User: A glutamate on one helix of ribose-5-phosphate isomerase B lies within reach of a nanobody's CDR2 loop. I want to understand binding at this site, with both chains numbered sequentially, not by an antibody scheme.

The target is: MLFFANDHAGVKLKNVLLQYCLDNHIEHSDLGVSSDSKVDYPDVADLLCKEISLEKESKGILICGSGIGMSIAANRYGHIRAALCLNPYMSILSRKHNDANVLCLGERLIGNEIAIAIVESFLYTDFEGDRHIQRVAKLSGNI

The starting nanobody is: EVQLVESGGGLVQAGGSLRLSCVASGILVRTRVMAWYRQPPGNERDWVATIARLGTLYADSVKGRFTVSRDNAKNTLYLQMNSLEPEDTATYYCWDGLLQIWGQGTLVTVSS

Co-folded model of the target and the binder:
């Protein structure tokens, strides 16, 4: 399952990415927010991070103005590996090497076509495993 | 066929309370990300609250006054609205995050 969540600054980019998912038959769930209603980005990140399950291999996309606050907030959770990505190559590596399960995007930093490419790379790039397994495990152990 | 049916709207004086219901059919509310939205007269639809499997989130304008919940046995989503203000006057909609479908809405009018 792919979850989406955003603050006020990420509504337009989220809507673009939701349409991409609809057009490509990608199952997803939108946690909000879908309007200009003010909400604090840490509370948004908390809601999404609680929905992410390692057992079900669920993934999330967090969107704010820069993506930085979302990345900081999400990485407070031991089961979360959040990657702020500005281009598709960062997205590929976050998956291949870091087994990222949450993607962070900044609506003010990237255009729609680049964002779609980042998300596509995130969804369709597998974790390489091997030597990366032990490295990634250390992230979950550091509370 | 999936349907969401809201009820419980009405006229209430400022400071009063209402509980809205959203009865779902064709889906199980316990497994869903669901939300309440509202559309004030002449305005765009605004997000009010989300309930997910393990948490809730509220718009700043309703935090502390509104509570979203569900009764899995009745397959029903609730919105408890306390300390109502005239600004809360709107048509309230239930929404399913997976199918992205809306109910028909229920009107809440808060008089001063």
């Amino acid at each position: 399952m792919l979850f989406f969540a955003n603050d006020h600054a990420g509504v337009k980019l989220k809507n673009v990415l939701l349409q991409y998912c609809l057009d490509n038959h990608i199952e997803h769930s939108d946690l909000g927010v879908s309007s200009d209603s003010k909400v604090d980005y840490p509370d948004v990140a908390d809601l999404l991070c609680k929905e992410i399950s390692l057992e079900k291999e669920s993934k999330g996309i967090l969107i704010c103005g820069s993506g930085i606050g979302m990345s900081i907030a999400a990485n407070r959770y031991g089961h979360i590996r959040a990657a702020l990505c500005l281009n598709p190559y960062m997205s590929i590596l976050s998956r291949k090497h870091n087994d990222a399960n949450v993607l962070c995007l900044g609506e003010r930093l990237i255009g729609n076509e680049i964002a779609i490419a980042i998300v596509e790379s995130f969804l369709y790039t597998d974790f390489e495993g091997d030597r990366h397994i032990q490295r990634v495990a250390k992230l979950s152990g550091n509370i | 066929e999936v349907q969401l049916v809201e009820s419980g709207g009405g006229l209430v004086q400022a400071g009063g309370s209402l509980r809205l219901s959203c009865v779902a059919s064709g889906i199980l509310v316990r497994t869903r990300v669901m939300a309440w939205y509202r559309q004030p007269p002449g305005n765009e639809r605004d997000w009010v609250a989300t309930i997910a499997r393990l948490g809730t989130l509220y718009a700043d304008s309703v935090k502390g006054r509104f509570t979203v919940s569900r009764d899995n046995a009745k397959n029903t989503l609730y919105l408890q609205m306390n300390s109502l203000e005239p600004e809360d006057t709107a048509t309230y909609y239930c929404w399913d995050g997976l199918l992205q479908i809306w109910g028909q809405g229920t009107l809440v009018t808060v008089s001063s």

Model: That glutamate is the target's Glu51. In the starting complex, CDR2 meets its helix, framework residues meet the target loop around Ser34, and CDR3 meets the strand around Asp30. Structures and outcomes here are computed, not measured, with each substitution judged by how a structure predictor scores the interface. Each mutant is compared with the parent sequence, meaning the best design so far.

User: What does serine in place of Leu98 do in CDR3?

Model: This mutant is superior by the score and becomes the parent sequence. Leucine rests against the target's Met1 and Glu27, whereas serine hydrogen-bonds to Ser29. A polar side chain may suit this largely polar patch better. Farther away, the binder's Arg53 gains a salt bridge to the target's Glu55, so the benefit need not be local.

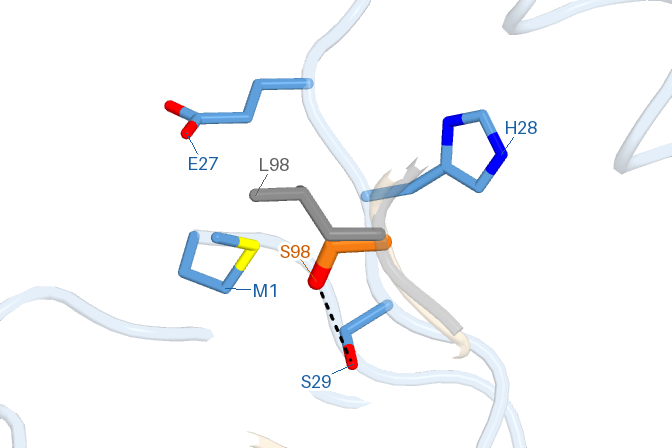
Serine (orange) in place of Leu98 (gray), with the target's Met1, Glu27, His28 and Ser29 in blue. The close-ups each come from a single predicted structure, whose polar contacts are dashed; a bond that most other predictions lack is treated as absent in the text.

User: And glutamate in place of Arg53, in CDR2?

Model: By the score it is far inferior. Arginine forms salt bridges with the target's Glu51 and Glu55 and lies against its Leu54, while the mutant has no reliable predicted pose. Losing those contacts and bringing a negative charge toward two acids probably both hurt.

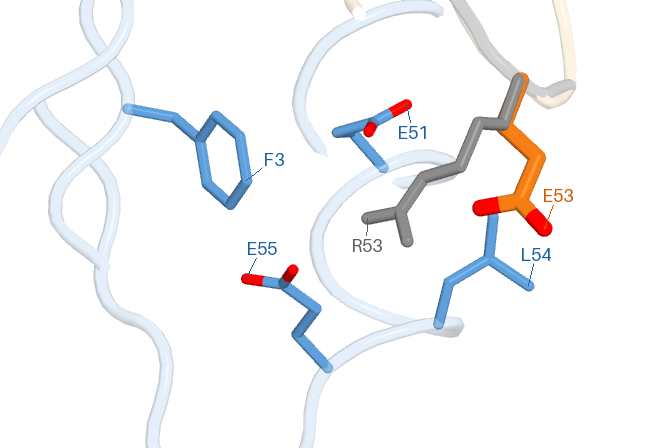
Glutamate in place of Arg53, overlaid on the parent's pose, near the target's Glu51, Leu54 and Glu55.

User: How does arginine in place of Trp95 fare in CDR3?

Model: The score is about level, so the parent sequence stays. Tryptophan leans on the target's Asp30, and arginine finds no lasting partner despite that nearby acid. Hydrogen bonds from the binder's Ser98 and Gln100 also disappear, and the contacts do not explain why this costs so little.

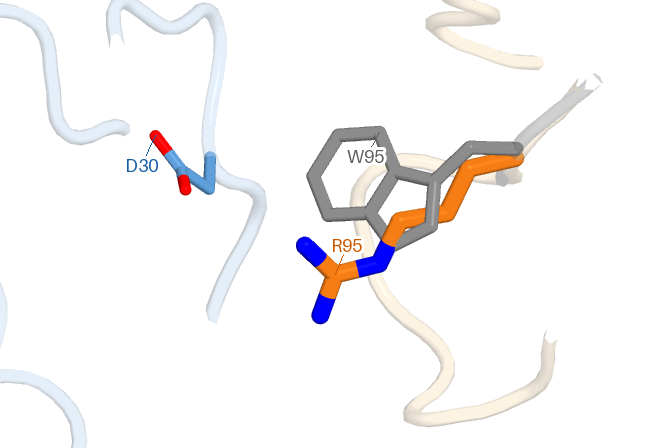
Arginine in place of Trp95, beside the target's Asp30.

User: What about phenylalanine in place of Leu57, in CDR2?

Model: That mutant is far inferior by the score. Leucine nestles among the target's Val39, Asp43, Val44 and Leu47, but with phenylalanine the complex cannot be placed with confidence. Both side chains are hydrophobic, so the likely problem is fitting a larger, rigid ring into this space.

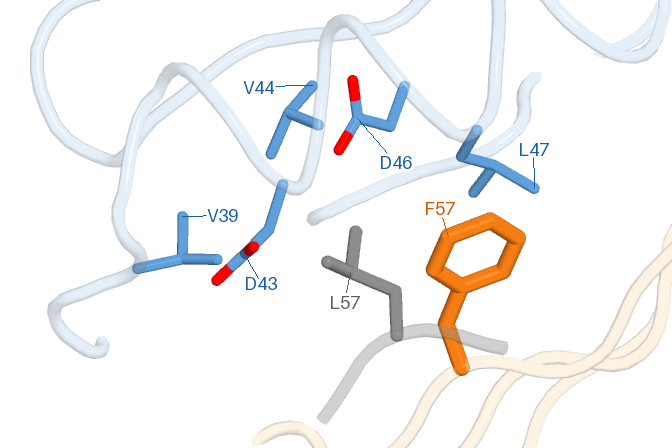
Phenylalanine in place of Leu57, with the target's Val39, Asp43, Val44 and Leu47.

User: Next door, what happens with aspartate in place of Tyr58?

Model: It is roughly equal to the parent sequence by the score, and is not kept. Either side chain only grazes the target's Val39, which suggests that this position lies at the margin of the interface.

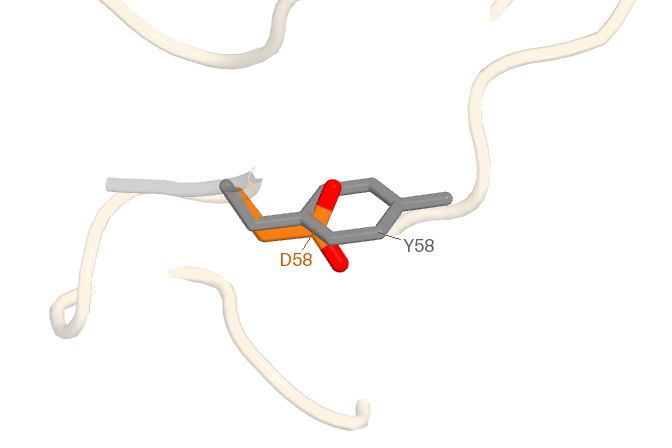
Aspartate in place of Tyr58, with no target residue close enough to draw.

User: And isoleucine in place of Thr56, in the same loop?

Model: The score hardly moves, and threonine stays. Both residues just brush the target's Leu47, so the extra hydrophobic surface apparently has little to bury itself against.

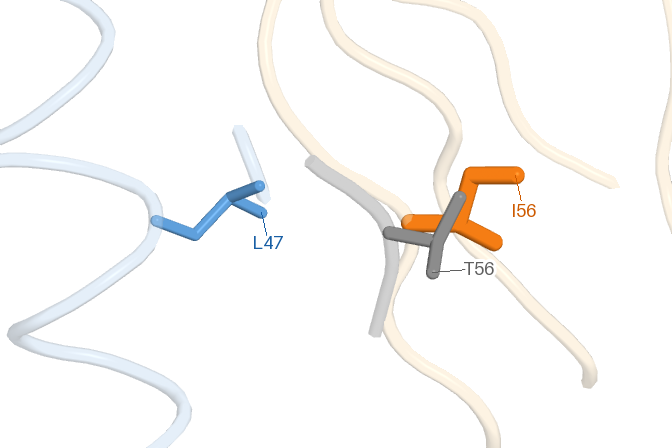
Isoleucine in place of Thr56, near the target's Leu47.

User: What does arginine in place of Tyr58 give?

Model: It gives a comparable score and is not carried forward. Like tyrosine, arginine scarcely reaches the target's Val39. With both charges tolerated, electrostatics seems to matter little here.

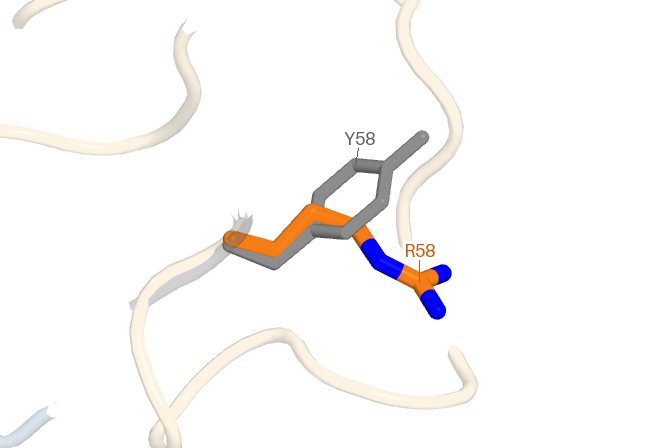
Arginine in place of Tyr58, with no target residue within drawing range.

User: And glutamine in place of Tyr58?

Model: The score is again about the same, and tyrosine remains. Even the faint touch on the target's Val39 is no longer steady, so that contact appears dispensable.

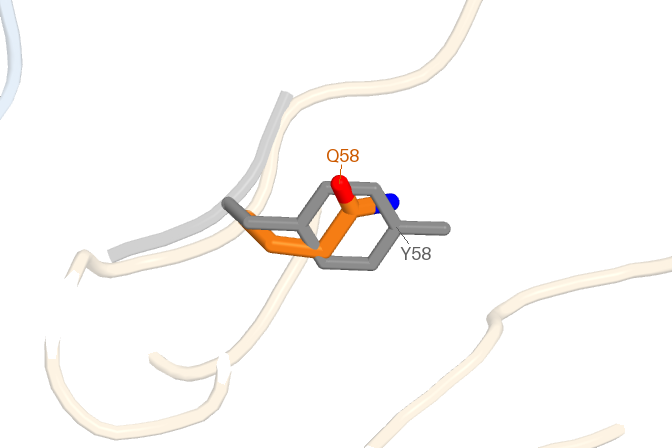
Glutamine in place of Tyr58, with no target residue near enough to show.

User: How about glutamine in place of Thr50, at the start of CDR2?

Model: The result is far inferior by the score. Threonine sits against the target's Leu31 and hydrogen-bonds to its backbone, while glutamine leaves the prediction without a trustworthy pose. A longer side chain with a polar amide may be hard to bury beside the target's Leu31 and Leu47.

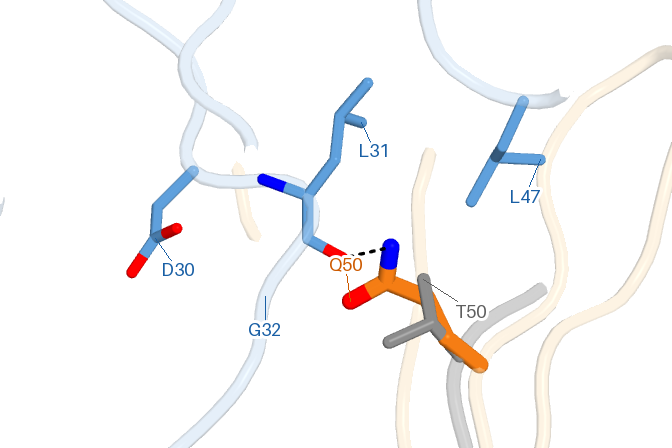
Glutamine in place of Thr50, with the target's Asp30, Leu31, Gly32 and Leu47.

User: What follows from histidine in place of Ala52, also in CDR2?

Model: The score rates it far inferior. Alanine's methyl group touches the target's Leu47, and the histidine mutant has no dependable docking arrangement. The loop probably runs too close to the helix to admit a ring.

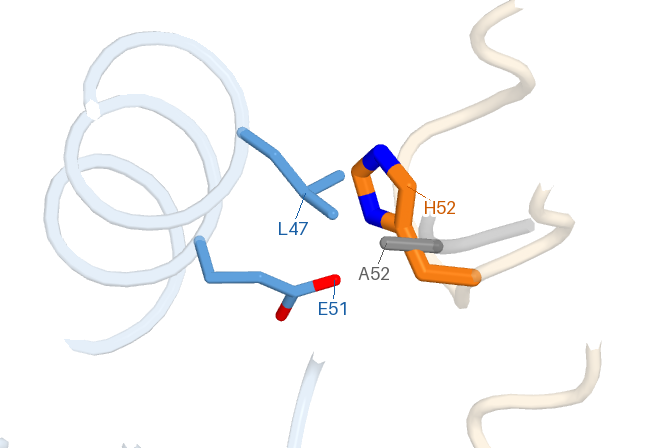
Histidine in place of Ala52, beside the target's Leu47 and Glu51.

User: And glycine in place of the binder's Leu54, in that loop?

Model: By the score this one is superior, making it the new parent sequence. Leucine lies against the target's Lys50 and Leu54, whereas glycine hydrogen-bonds through its backbone to Glu51. The binder's Arg53 gives up its salt bridge to Glu51 but gains a hydrogen bond to the backbone of the target's Leu54. Glycine's flexibility may let the loop settle more comfortably on the helix.

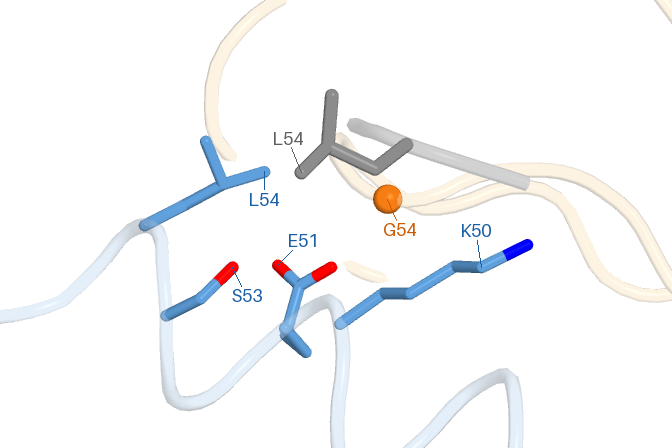
Glycine in place of the binder's Leu54, with the target's Lys50, Glu51, Ser53 and Leu54.

User: What about isoleucine in place of Thr50?

Model: It is superior by the score and joins Ser98 and Gly54 in the parent sequence. Threonine's contacts with the target's Leu31, including the hydrogen bond, give way to packing against Leu47. In the framework, the binder's Asp46 gains hydrogen bonds to the target's Ser35 and Ser37, while Trp47 lets go of Ser37. Isoleucine branches close to the backbone, as threonine does, and its nonpolar surface plausibly suits these leucines better than glutamine's amide.

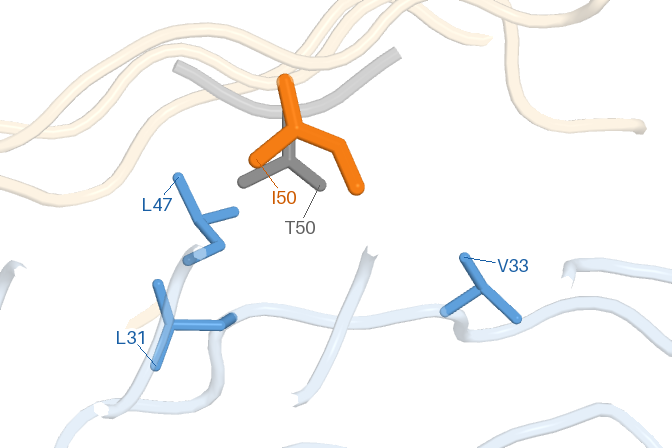
Isoleucine in place of Thr50, with the target's Leu31, Val33 and Leu47.

User: How does glycine in place of Arg53 compare?

Model: It is far inferior to the parent sequence by the score. The backbone hydrogen bond to the target's Glu51 survives, but the salt bridge to Glu55 and the contacts with the target's Leu54 are gone. Since glycine brings no repelling charge, the arginine side chain itself seems to be needed.

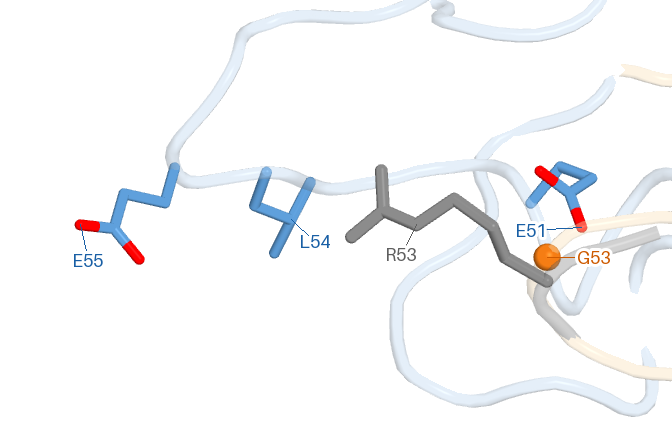
Glycine in place of Arg53, near the target's Glu51, Leu54 and Glu55.

User: In CDR3, what does threonine in place of Gly97 do?

Model: The mutant comes out far inferior by the score. Glycine makes a backbone-to-backbone hydrogen bond with the target's Asp30, and threonine keeps it while adding a bond to Ser29, so local contacts do not explain the drop. The framework loses some contacts with the target's Ser34, Ser37 and Val39, hinting that a side chain here shifts the whole nanobody.

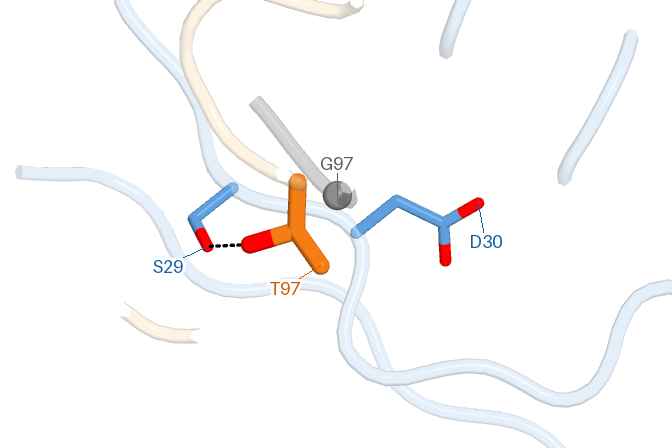
Threonine in place of Gly97, with the target's Ser29 and Asp30.

User: And leucine in place of Gly97?

Model: This too is far inferior by the score. No convincing pose emerges to replace glycine's backbone pairing with the target's Asp30. There may be too little room against the strand, or the loop may need a shape that only glycine adopts easily.

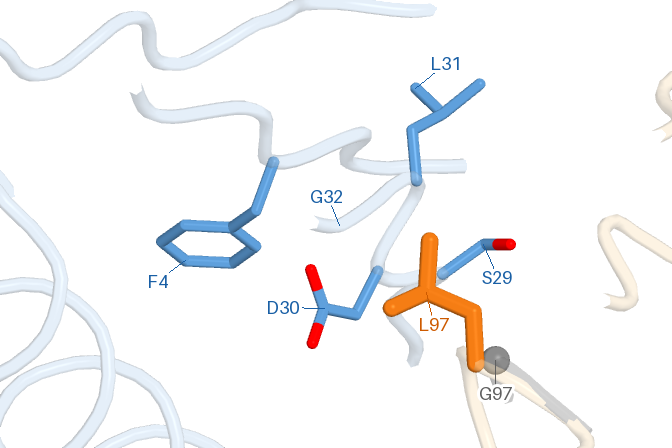
Leucine in place of Gly97, overlaid on the parent's pose, near the target's Phe4, Ser29, Asp30, Leu31 and Gly32.

User: What happens with lysine in place of Ser98?

Model: The two are about even by the score, so serine stays. In this parent sequence, serine only skims the target's His28, Ser29 and Asp30. Lysine reaches Met1 and forms a salt bridge with Glu27, but a probably exposed ion pair may gain little over contact with water.

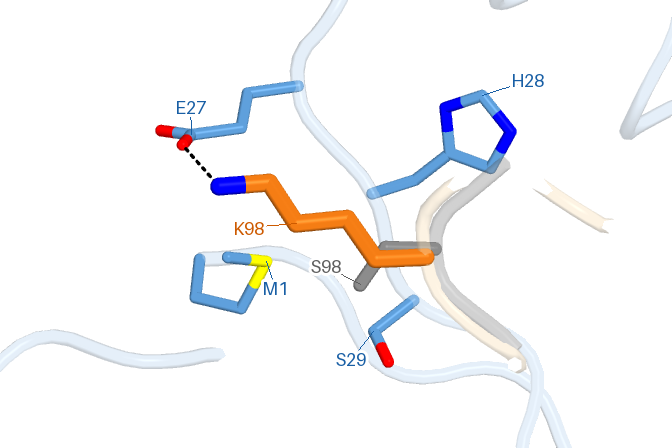
Lysine in place of Ser98, with the target's Met1, Glu27, His28 and Ser29.

User: And lysine in place of Gly97?

Model: By the score, it is far inferior. Lysine forms a salt bridge with the target's Asp30, but the backbone hydrogen bond to that residue is lost, as is the packing of the binder's Ile50 on the target's Leu47. Polar, hydrophobic and charged replacements all fare poorly, which points to glycine's small size or flexibility.

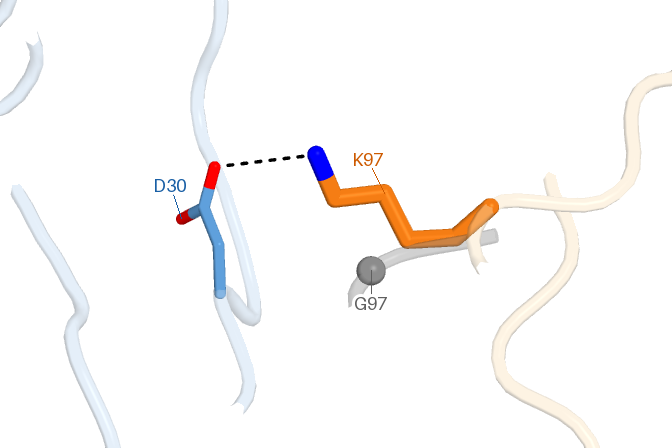
Lysine in place of Gly97, beside the target's Asp30.

User: Which design is best overall, and what does this target want from a binder?

Model: The best has isoleucine in place of Thr50, glycine in place of Leu54 and serine in place of Leu98. It is far superior to the start by the score, and its interface is predicted with confidence.

Its sequence is: EVQLVESGGGLVQAGGSLRLSCVASGILVRTRVMAWYRQPPGNERDWVAIIARGGTLYADSVKGRFTVSRDNAKNTLYLQMNSLEPEDTATYYCWDGSLQIWGQGTLVTVSS

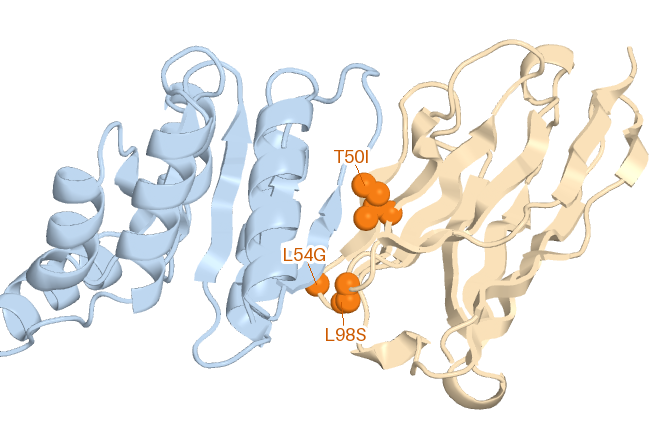
The final complex, with the target pale blue, the binder pale orange and the side chains that differ from the start as orange spheres.

Against the target's helix, the predictions favor a CDR2 with Arg53 reaching Glu55, a flexible Gly54 whose backbone bonds to Glu51, and a branched, nonpolar Ile50 on Leu47. They also favor keeping the binder's Ala52 small and its Leu57 aliphatic, next to the target's Asp43.

Against the strand, they favor Gly97 in CDR3, pairing backbone to backbone with the target's Asp30, followed by a polar residue such as serine or lysine. The binder's Tyr37, Asp46 and Trp47 hold the target loop from Val33 to Val39, though no mutant tests them. Binder positions 56, 58 and 95 tolerate the substitutions tried, without gain.

In the binder, the predictions argue against rings at 52 or 57, a long polar side chain at 50, losing the arginine at 53, and adding a side chain at 97, even one that offers the target a new hydrogen bond or salt bridge.